A surface made largely of leucine, phenylalanine and alanine offers a binder plenty to bury but few directional bonds to fix its position. The site studied here, on a bacterial LysR-type helix-turn-helix protein, posed that problem, with a few charged side chains and backbone groups among its nonpolar residues.

Target sequence: MRHFRCFVALAEELHFSRAARRLGLAQPNLSQQIRSLENALGLQLLNRTTTHVALTAAGQAFLPDARRLVTLSETPLGVPEA

Starting 67-residue minibinder: ESSVPSEDFSLEELIDLYIIARERYRELIERLERGEDPEETSKNIKTYERILKFAEKQIEKKLAENQ

Folding the sequences together gives this model.
Amino acid sequence: MRHFRCFVALAEELHFSRAARRLGLAQPNLSQQIRSLENALGLQLLNRTTTHVALTAAGQAFLPDARRLVTLSETPLGVPEA
Amino acid sequence: ESSVPSEDFSLEELIDLYIIARERYRELIERLERGEDPEETSKNIKTYERILKFAEKQIEKKLAENQ
């Protein structure tokens, strides 16, 4: 859960400090969550060699599905909105 | 919260990841068969193969731990 939320927030903000603030996390914690997700998948989702954050091709491909995962976690199976 | 093992995923999350990743993988195979952006599509297929293997392994691990 938190790994996907961290990825989505960072992918939308493209800025570590903004994404961390949005999530209510310290920036080192956000960085650790992203690194852990990348290591677990064996994929690099973000490019960190630039002056700003950018998605890799894998990150760009995964973002729509990561958003779906976050949405599902916020509204578990069959939970009424009302 | 922040100090828990960083690779720890719930079983529900892993199942959702697996289902979504299988759907995407199937769509990517169909794209490749239509000849759509073969280099990009092939890279995305490899990406989702890794995601699927991760999800499958973690689901098996979770089920074994909970049994």
């Amino acid at each position: 859960m938190r790994h996907f939320r961290c990825f989505v927030a960072l992918a939308e903000e493209l800025h570590f400090s903004r994404a961390a603030r949005r999530l209510g996390l310290a920036q080192p914690n956000l960085s650790q969550q992203i690194r852990s997700l990348e290591n677990a998948l064996g994929l690099q989702l973000l490019n960190r060699t630039t002056t700003h954050v950018a998605l890799t091709a894998a990150g760009q491909a995964f973002l729509p599905d990561a958003r779906r995962l976050v949405t599902l976690s916020e509204t578990p199976l069959g939970v009424p909105e009302a | 919260e922040s100090s828990v093992p960083s690779e720890d995923f719930s079983l529900e999350e892993l199942i959702d990841l697996y289902i979504i990743a299988r759907e995407r993988y199937r769509e990517l195979i169909e794209r490749l068969e239509r000849g759509e952006d073969p280099e990009e599509t092939s890279k995305n297929i490899k990406t989702y193969e890794r995601i699927l293997k991760f999800a499958e392994k973690q689901i098996e691990k979770k089920l074994a731990e909970n049994q």

Target and binder were modelled together, so every structure and binding outcome below was computed rather than measured.

The binder's first helix lay across the target's Met1, Phe4, Phe62, Asp65, Arg68, Leu69 and Leu72. Its second helix covered target residues Ala40 to Leu43, Ala58, Ala61 and Phe62, and also reached Asp65. Each design made two replacements in the parent sequence, meaning the best binder up to that point, and was compared with it.

## Design 1: positions 9 and 12

Phenylalanine 9 to tyrosine altered a loop residue resting on the target's His3, Phe4 and Leu37, while glutamate 12 to arginine altered one without a stable contact. This form of the binder was predicted to grip far less tightly. It docked differently, with Tyr9 disengaged and Arg12 in a salt bridge to the target's Asp65. The new charge pair evidently did not compensate for losing the original arrangement.

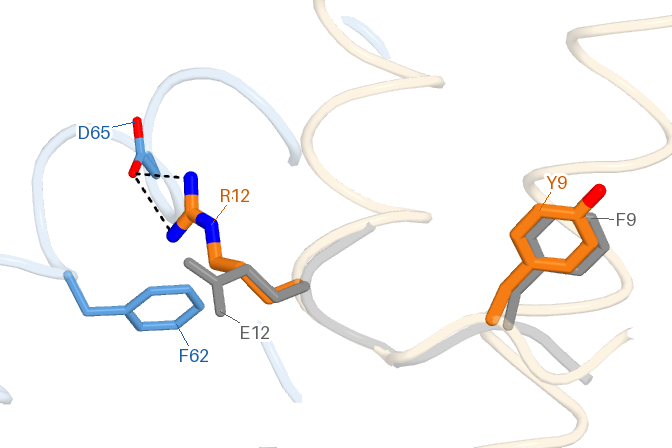
Phenylalanine 9 to tyrosine and glutamate 12 to arginine near target Phe62 and Asp65, with the earlier binder overlaid on the new pose (old side chains gray, new orange, target blue). The close-ups each come from a single predicted structure, whose polar contacts are dashed; a bond that most other predictions lack is treated as absent in the text.

## Design 2: positions 9 and 50

Phenylalanine 9 to tyrosine was next paired with arginine 50 to lysine. The arginine had hydrogen-bonded to the target's Gly42 backbone and lain against Leu43. Here predicted binding held about steady. Lys50 reproduced both interactions, while Tyr9 kept the target's Phe4, lost Leu37 and hydrogen-bonded to His3. Both replacements probably preserved enough of the original chemistry.

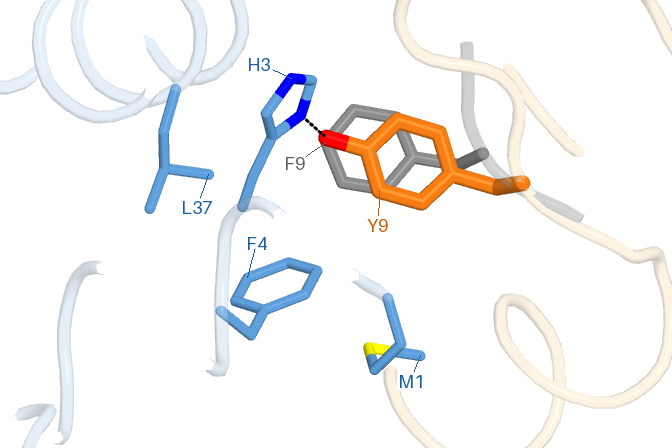
Phenylalanine 9 to tyrosine beside target Met1, His3, Phe4 and Leu37.

## Design 3: positions 48 and 54

Tyrosine 48 to isoleucine changed a residue that met the target's Phe62 and hydrogen-bonded to Asp65 and the Ala61 backbone. Phenylalanine 54 to valine changed one covering the target's Ala40 and Leu41. Computed affinity decreased relative to the parent sequence. Ile48 only grazed Ala61 and Asp65, and Val54 retained just Leu41. The binder's Arg24 took up a bond to Ala61, but the smaller side chains probably left too much surface uncovered.

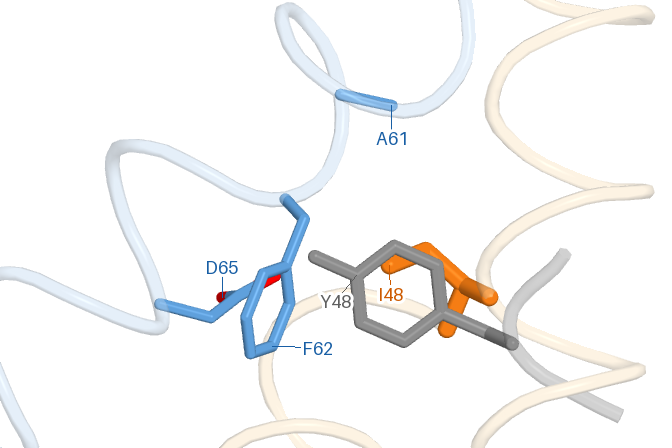
Tyrosine 48 to isoleucine beside target Ala61, Phe62 and Asp65.

## Design 4: positions 9 and 54

Phenylalanine 9 to tyrosine returned with phenylalanine 54 to tryptophan, enlarging the ring over the target's Ala40 and Leu41. The modelled binder held the target less tightly. Trp54 kept both partners and added the target's Phe4, while Tyr9 met Met1, His3 and Phe4. These contacts did not explain the loss, although the tolerance of Tyr9 in design 2 cast suspicion on the bulkier tryptophan.

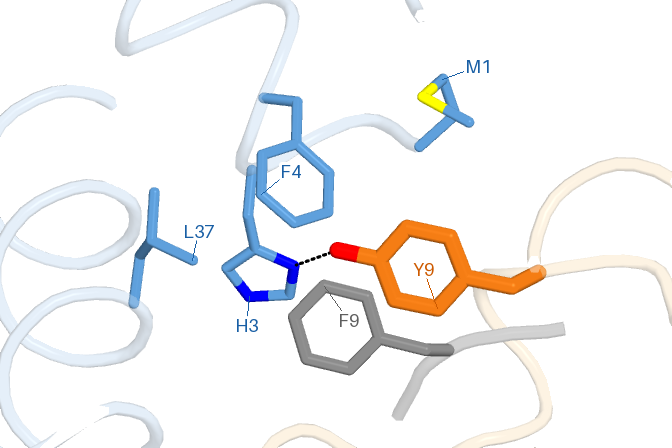
Phenylalanine 9 to tyrosine with target Met1, His3, Phe4 and Leu37.

## Design 5: positions 1 and 5

Glutamate 1 to serine and proline 5 to alanine both fell in the binder's opening loop, where neither residue had a lasting target contact. Together they raised predicted binding, and this design became the parent sequence. Neither new residue engaged the target, so the contacts offered no explanation. Removing a charge or freeing the backbone might have helped indirectly.

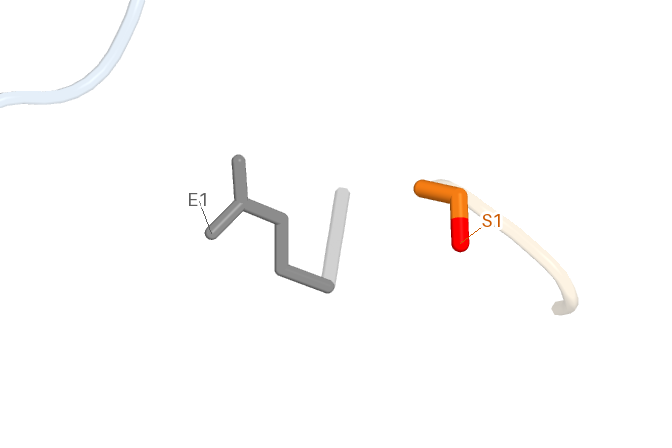
Glutamate 1 to serine, with the earlier binder overlaid on the new pose and no target residue close enough to show.

## Design 6: positions 1 and 16

Serine 1 to glutamine changed a residue clear of the target, and aspartate 16 to tyrosine changed one leaning on the target's Leu72. Predicted affinity fell below that of the parent sequence. Gln1 remained unengaged, and Tyr16 still met only Leu72. A ring might seem a better neighbour for leucine, but it found no further partner, and the cause of the decline was unclear.

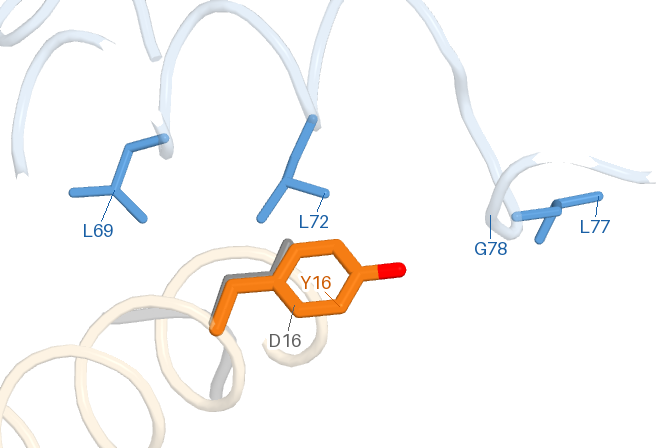
Aspartate 16 to tyrosine near target Leu69, Leu72, Leu77 and Gly78.

## Design 7: positions 17 and 50

Leucine 17 to glutamine altered a side chain nestled among the target's Phe4, Phe62 and Leu69. Arginine 50 to glycine removed the one reaching the target's Gly42 and Leu43. This form was expected to grip much less tightly. The binder shifted, and neither position held a contact. Burying an amide without hydrogen-bond partners is costly, and glycine destabilizes helices, so either could have contributed.

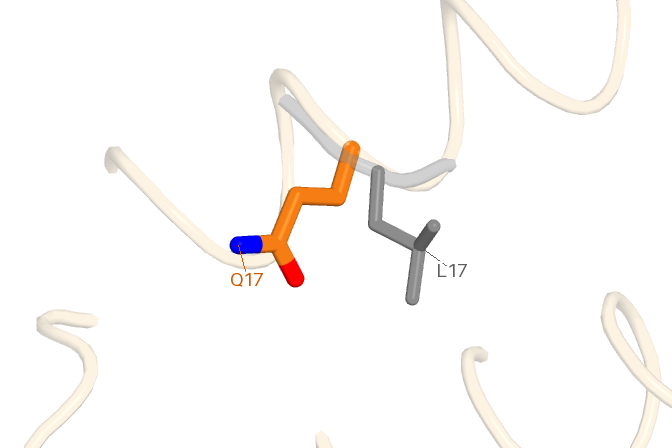
Leucine 17 to glutamine, with the earlier binder overlaid on the new pose and no target residue within drawing range.

## Design 8: positions 50 and 57

Arginine 50 to lysine, at the contact with the target's Gly42 and Leu43, came with lysine 57 to glutamate, which had no steady partner. Here computed binding rose, and both replacements entered the parent sequence. Lys50 preserved the arginine's interactions, and Glu57 stayed off the target. Because Lys50 had appeared without benefit in design 2, the charge reversal at 57 may have helped, but it was never tested alone.

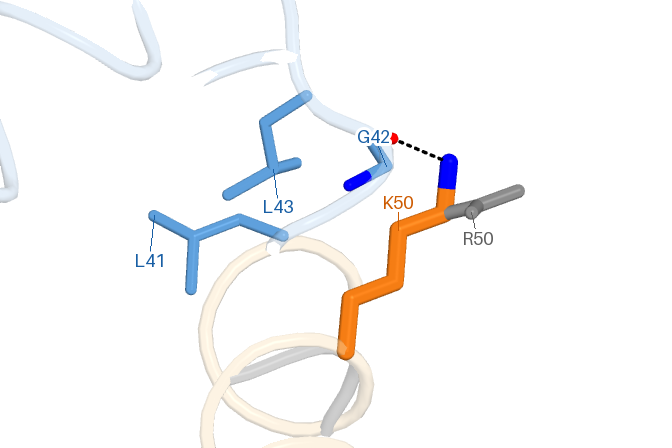
Arginine 50 to lysine beside target Leu41, Gly42 and Leu43.

## Design 9: positions 5 and 17

Alanine 5 to valine changed a free loop position, and leucine 17 to lysine changed the residue among the target's Phe4, Phe62 and Leu69. Modelled affinity dropped sharply from the parent's level. No reliable arrangement of the complex emerged. As with glutamine, the likely difficulty was a polar group, now charged, facing a hydrophobic patch.

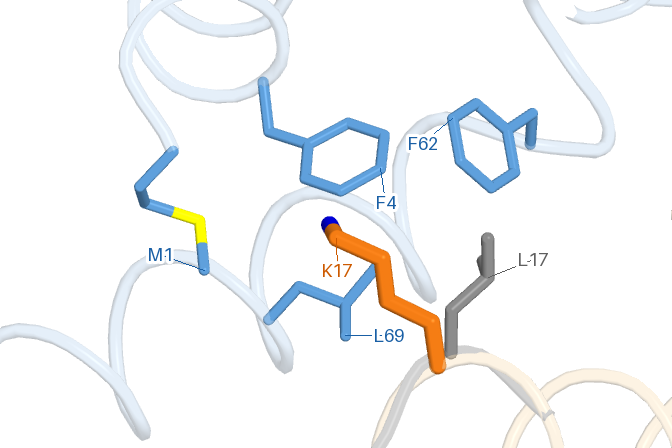
Leucine 17 to lysine, overlaid on the earlier design's pose near target Met1, Phe4, Phe62 and Leu69.

## Design 10: positions 12 and 47

Glutamate 12 to arginine, at a position without a stable contact, accompanied threonine 47 to valine, which lay against the target's Leu43 and Ala58. The resulting binder was predicted to grip about as tightly as its parent. Val47, similar in shape to threonine, kept both contacts, suggesting that the hydroxyl was dispensable. Arg12 merely brushed the target's Leu72. Each replacement from design 1 had now been tolerated in another setting.

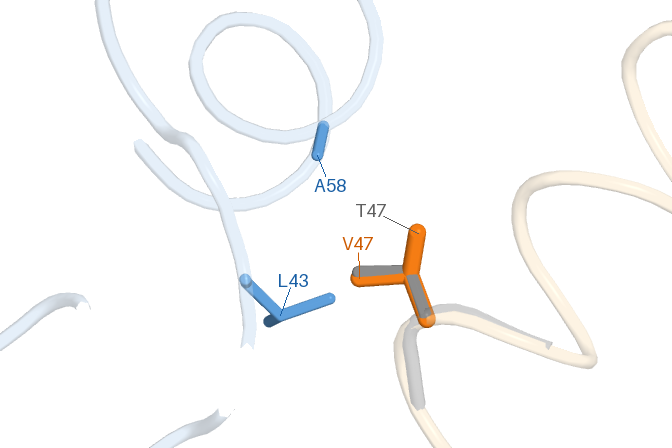
Threonine 47 to valine against target Leu43 and Ala58.

## Design 11: positions 20 and 48

Isoleucine 20 to phenylalanine enlarged a residue fitted against the target's Asp65, Arg68 and Leu69. Tyrosine 48 to leucine removed the ring and hydroxyl serving the target's Ala61, Phe62 and Asp65. These replacements greatly lowered predicted binding. In a different pose, both new residues met the target's Leu72, and Phe20 also reached Ser73. Added bulk and lost hydrogen bonds may together have dislodged the helices.

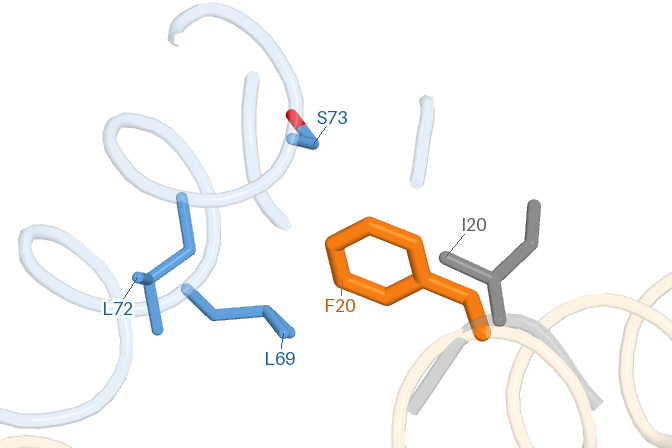
Isoleucine 20 to phenylalanine near target Leu69, Leu72 and Ser73, with the earlier binder overlaid on the new pose.

## Design 12: positions 26 and 47

Arginine 26 to proline changed a first-helix residue with no steady target contact, while threonine 47 to valine revisited the contact with the target's Leu43 and Ala58. Expected affinity decreased against the parent sequence. Val47 again kept its partners, and Pro26 had none. Since valine had been tolerated in design 10, proline was the likelier cause, as it cannot donate the backbone hydrogen bond that a helix needs.

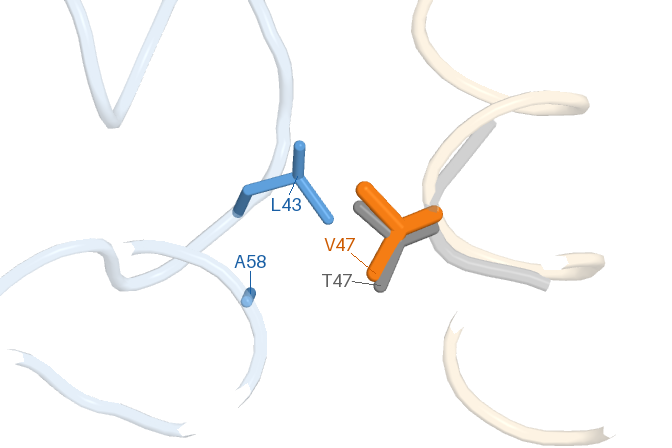
Threonine 47 to valine beside target Leu43 and Ala58.

## Design 13: positions 9 and 16

Phenylalanine 9 to glutamine removed the ring then resting on the target's His3 and Phe4, and aspartate 16 to serine shortened the residue on Leu72. This form had a looser predicted grip. Gln9 lost hold of the target, and Ser16 left Leu72 and scarcely reached Leu69. Reduced packing at both positions plausibly accounted for the decline.

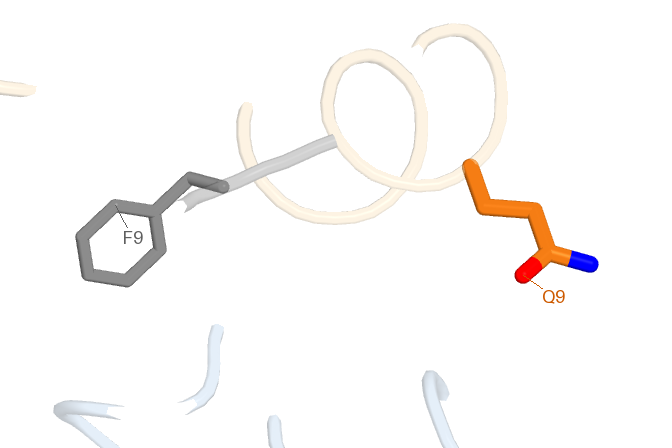
Phenylalanine 9 to glutamine, with the earlier binder overlaid on the new pose and no target residue near enough to appear.

## Design 14: positions 4 and 20

Valine 4 to tyrosine altered an unengaged binder loop residue, and isoleucine 20 to glutamine altered the contact with the target's Asp65, Arg68 and Leu69. Here computed binding fell steeply. Tyr4 found no partner. Gln20 lay against Arg68 and hydrogen-bonded to it, but gave up Asp65 and Leu69. The new bond was probably a poor exchange for a snug hydrocarbon side chain.

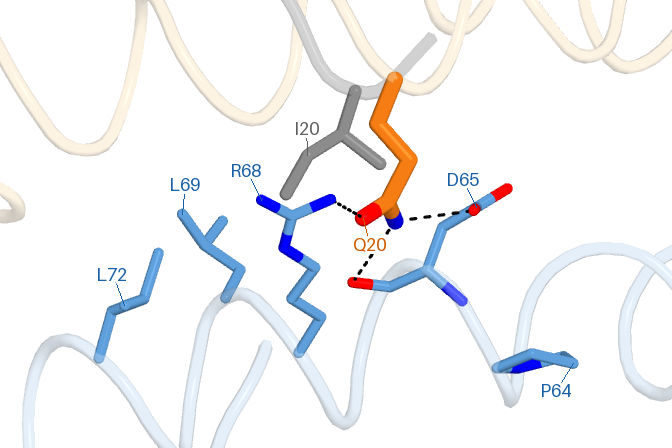
Isoleucine 20 to glutamine among target Pro64, Asp65, Arg68, Leu69 and Leu72.

## Design 15: positions 8 and 48

Aspartate 8 to serine shortened a residue touching the target's His3, and tyrosine 48 to valine shortened the one spanning Ala61, Phe62 and Asp65. Predicted affinity ended far below the parent's. Ser8 hardly met His3, and Val48 made no stable contact. The binder's Leu17 also lost the target's Phe4 and Phe62, suggesting that the tyrosine had helped seat neighbouring parts of the interface.

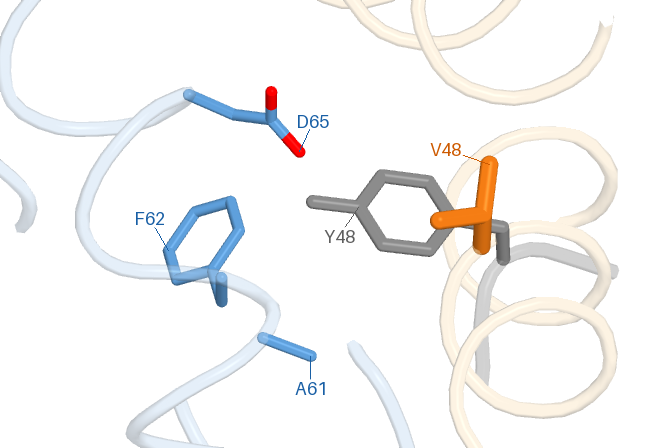
Tyrosine 48 to valine opposite target Ala61, Phe62 and Asp65.

## Design 16: positions 9 and 54

Phenylalanine 9 to leucine and phenylalanine 54 to methionine removed the rings on the target's His3 and Phe4 and on its Ala40 and Leu41, respectively. The modelled binder gripped less tightly. Leu9 kept both partners, but Met54 lost Ala40, and the binder's Asp16 and Leu17 slipped off the target's Leu72 and Leu69. Shape seemed to matter as well as hydrophobicity.

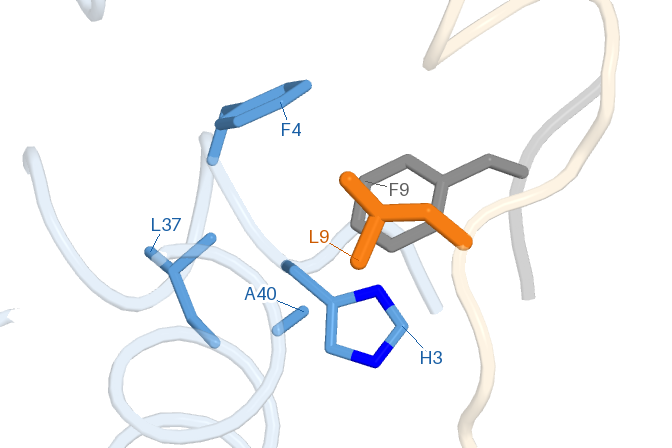
Phenylalanine 9 to leucine near target His3, Phe4, Leu37 and Ala40.

## Design 17: positions 16 and 23

Aspartate 16 to glutamate lengthened the residue on the target's Leu72, and glutamate 23 to arginine reversed a charge that had formed a salt bridge with the target's Arg68. The pair lowered predicted binding. Glu16 only skimmed Leu69 and Leu72, while Arg23 placed a positive charge near Arg68. Turning attraction into repulsion was a likely cost, though poorer packing may have added to it.

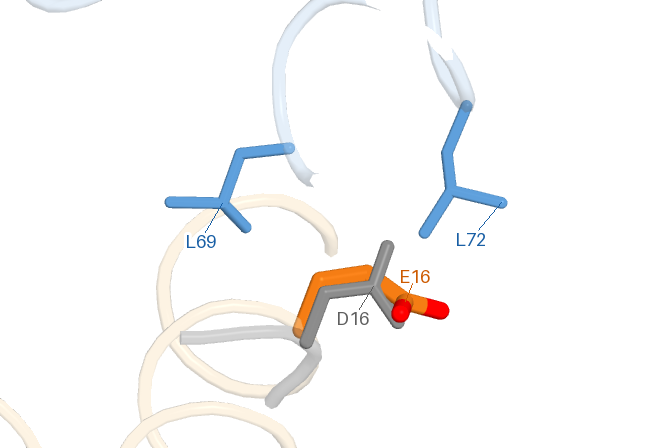
Aspartate 16 to glutamate beside target Leu69 and Leu72.

## Design 18: positions 20 and 48

Isoleucine 20 to tryptophan and tyrosine 48 to isoleucine changed the residues meeting the target's Asp65, Arg68 and Leu69 and its Ala61, Phe62 and Asp65, respectively. Computed affinity was greatly reduced from that of the parent sequence. The binder moved, putting Trp20 on the target's Leu69, Leu72 and Ser73, and Ile48 on Leu72. Ile48 had not displaced the binder in design 3, so bulk at position 20 probably contributed.

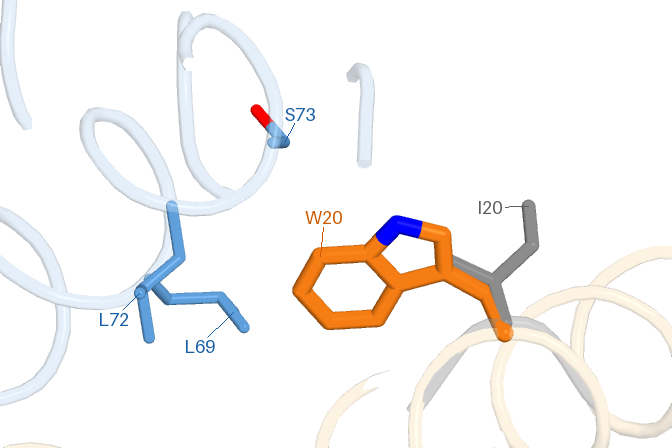
Isoleucine 20 to tryptophan near target Leu69, Leu72 and Ser73, with the earlier binder overlaid on the new pose.

## What the predictions favored

Design 8 was the best overall, with a confidently modelled interface and better predicted binding than the start. It carried glutamate 1 to serine, proline 5 to alanine, arginine 50 to lysine and lysine 57 to glutamate.

Final sequence: SSSVASEDFSLEELIDLYIIARERYRELIERLERGEDPEETSKNIKTYEKILKFAEEQIEKKLAENQ

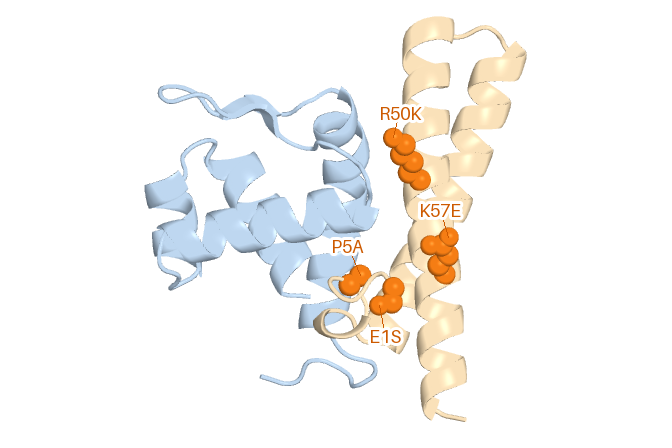
The final complex, with the target pale blue, the binder pale orange and side chains that differ from the start as orange spheres.

The gains came while the central contacts stayed intact. Although paired replacements limited what could be assigned to any one position, the predictions favored binder Leu17 in the target's Phe4, Phe62 and Leu69 patch, a compact nonpolar Ile20 beside Leu69, and Tyr48, whose ring and hydrogen bonds engaged Ala61, Phe62 and Asp65. The binder's Ile51, never varied, also covered Leu43 and Phe62.

Around this core, the models favored an aromatic residue at binder position 9, phenylalanine at 54, aspartate at 16 and a negative charge at 23 facing the target's Arg68. Threonine or valine served at 47, and arginine or lysine at 50. The binder's Glu13 and Arg24, both untested, bonded to the target's Met1 backbone and Asp65. The choices to avoid, on these predictions, were polar side chains at 17 or 20, large rings at 20, aliphatic residues at 48, a positive charge at 23 and proline within the first helix.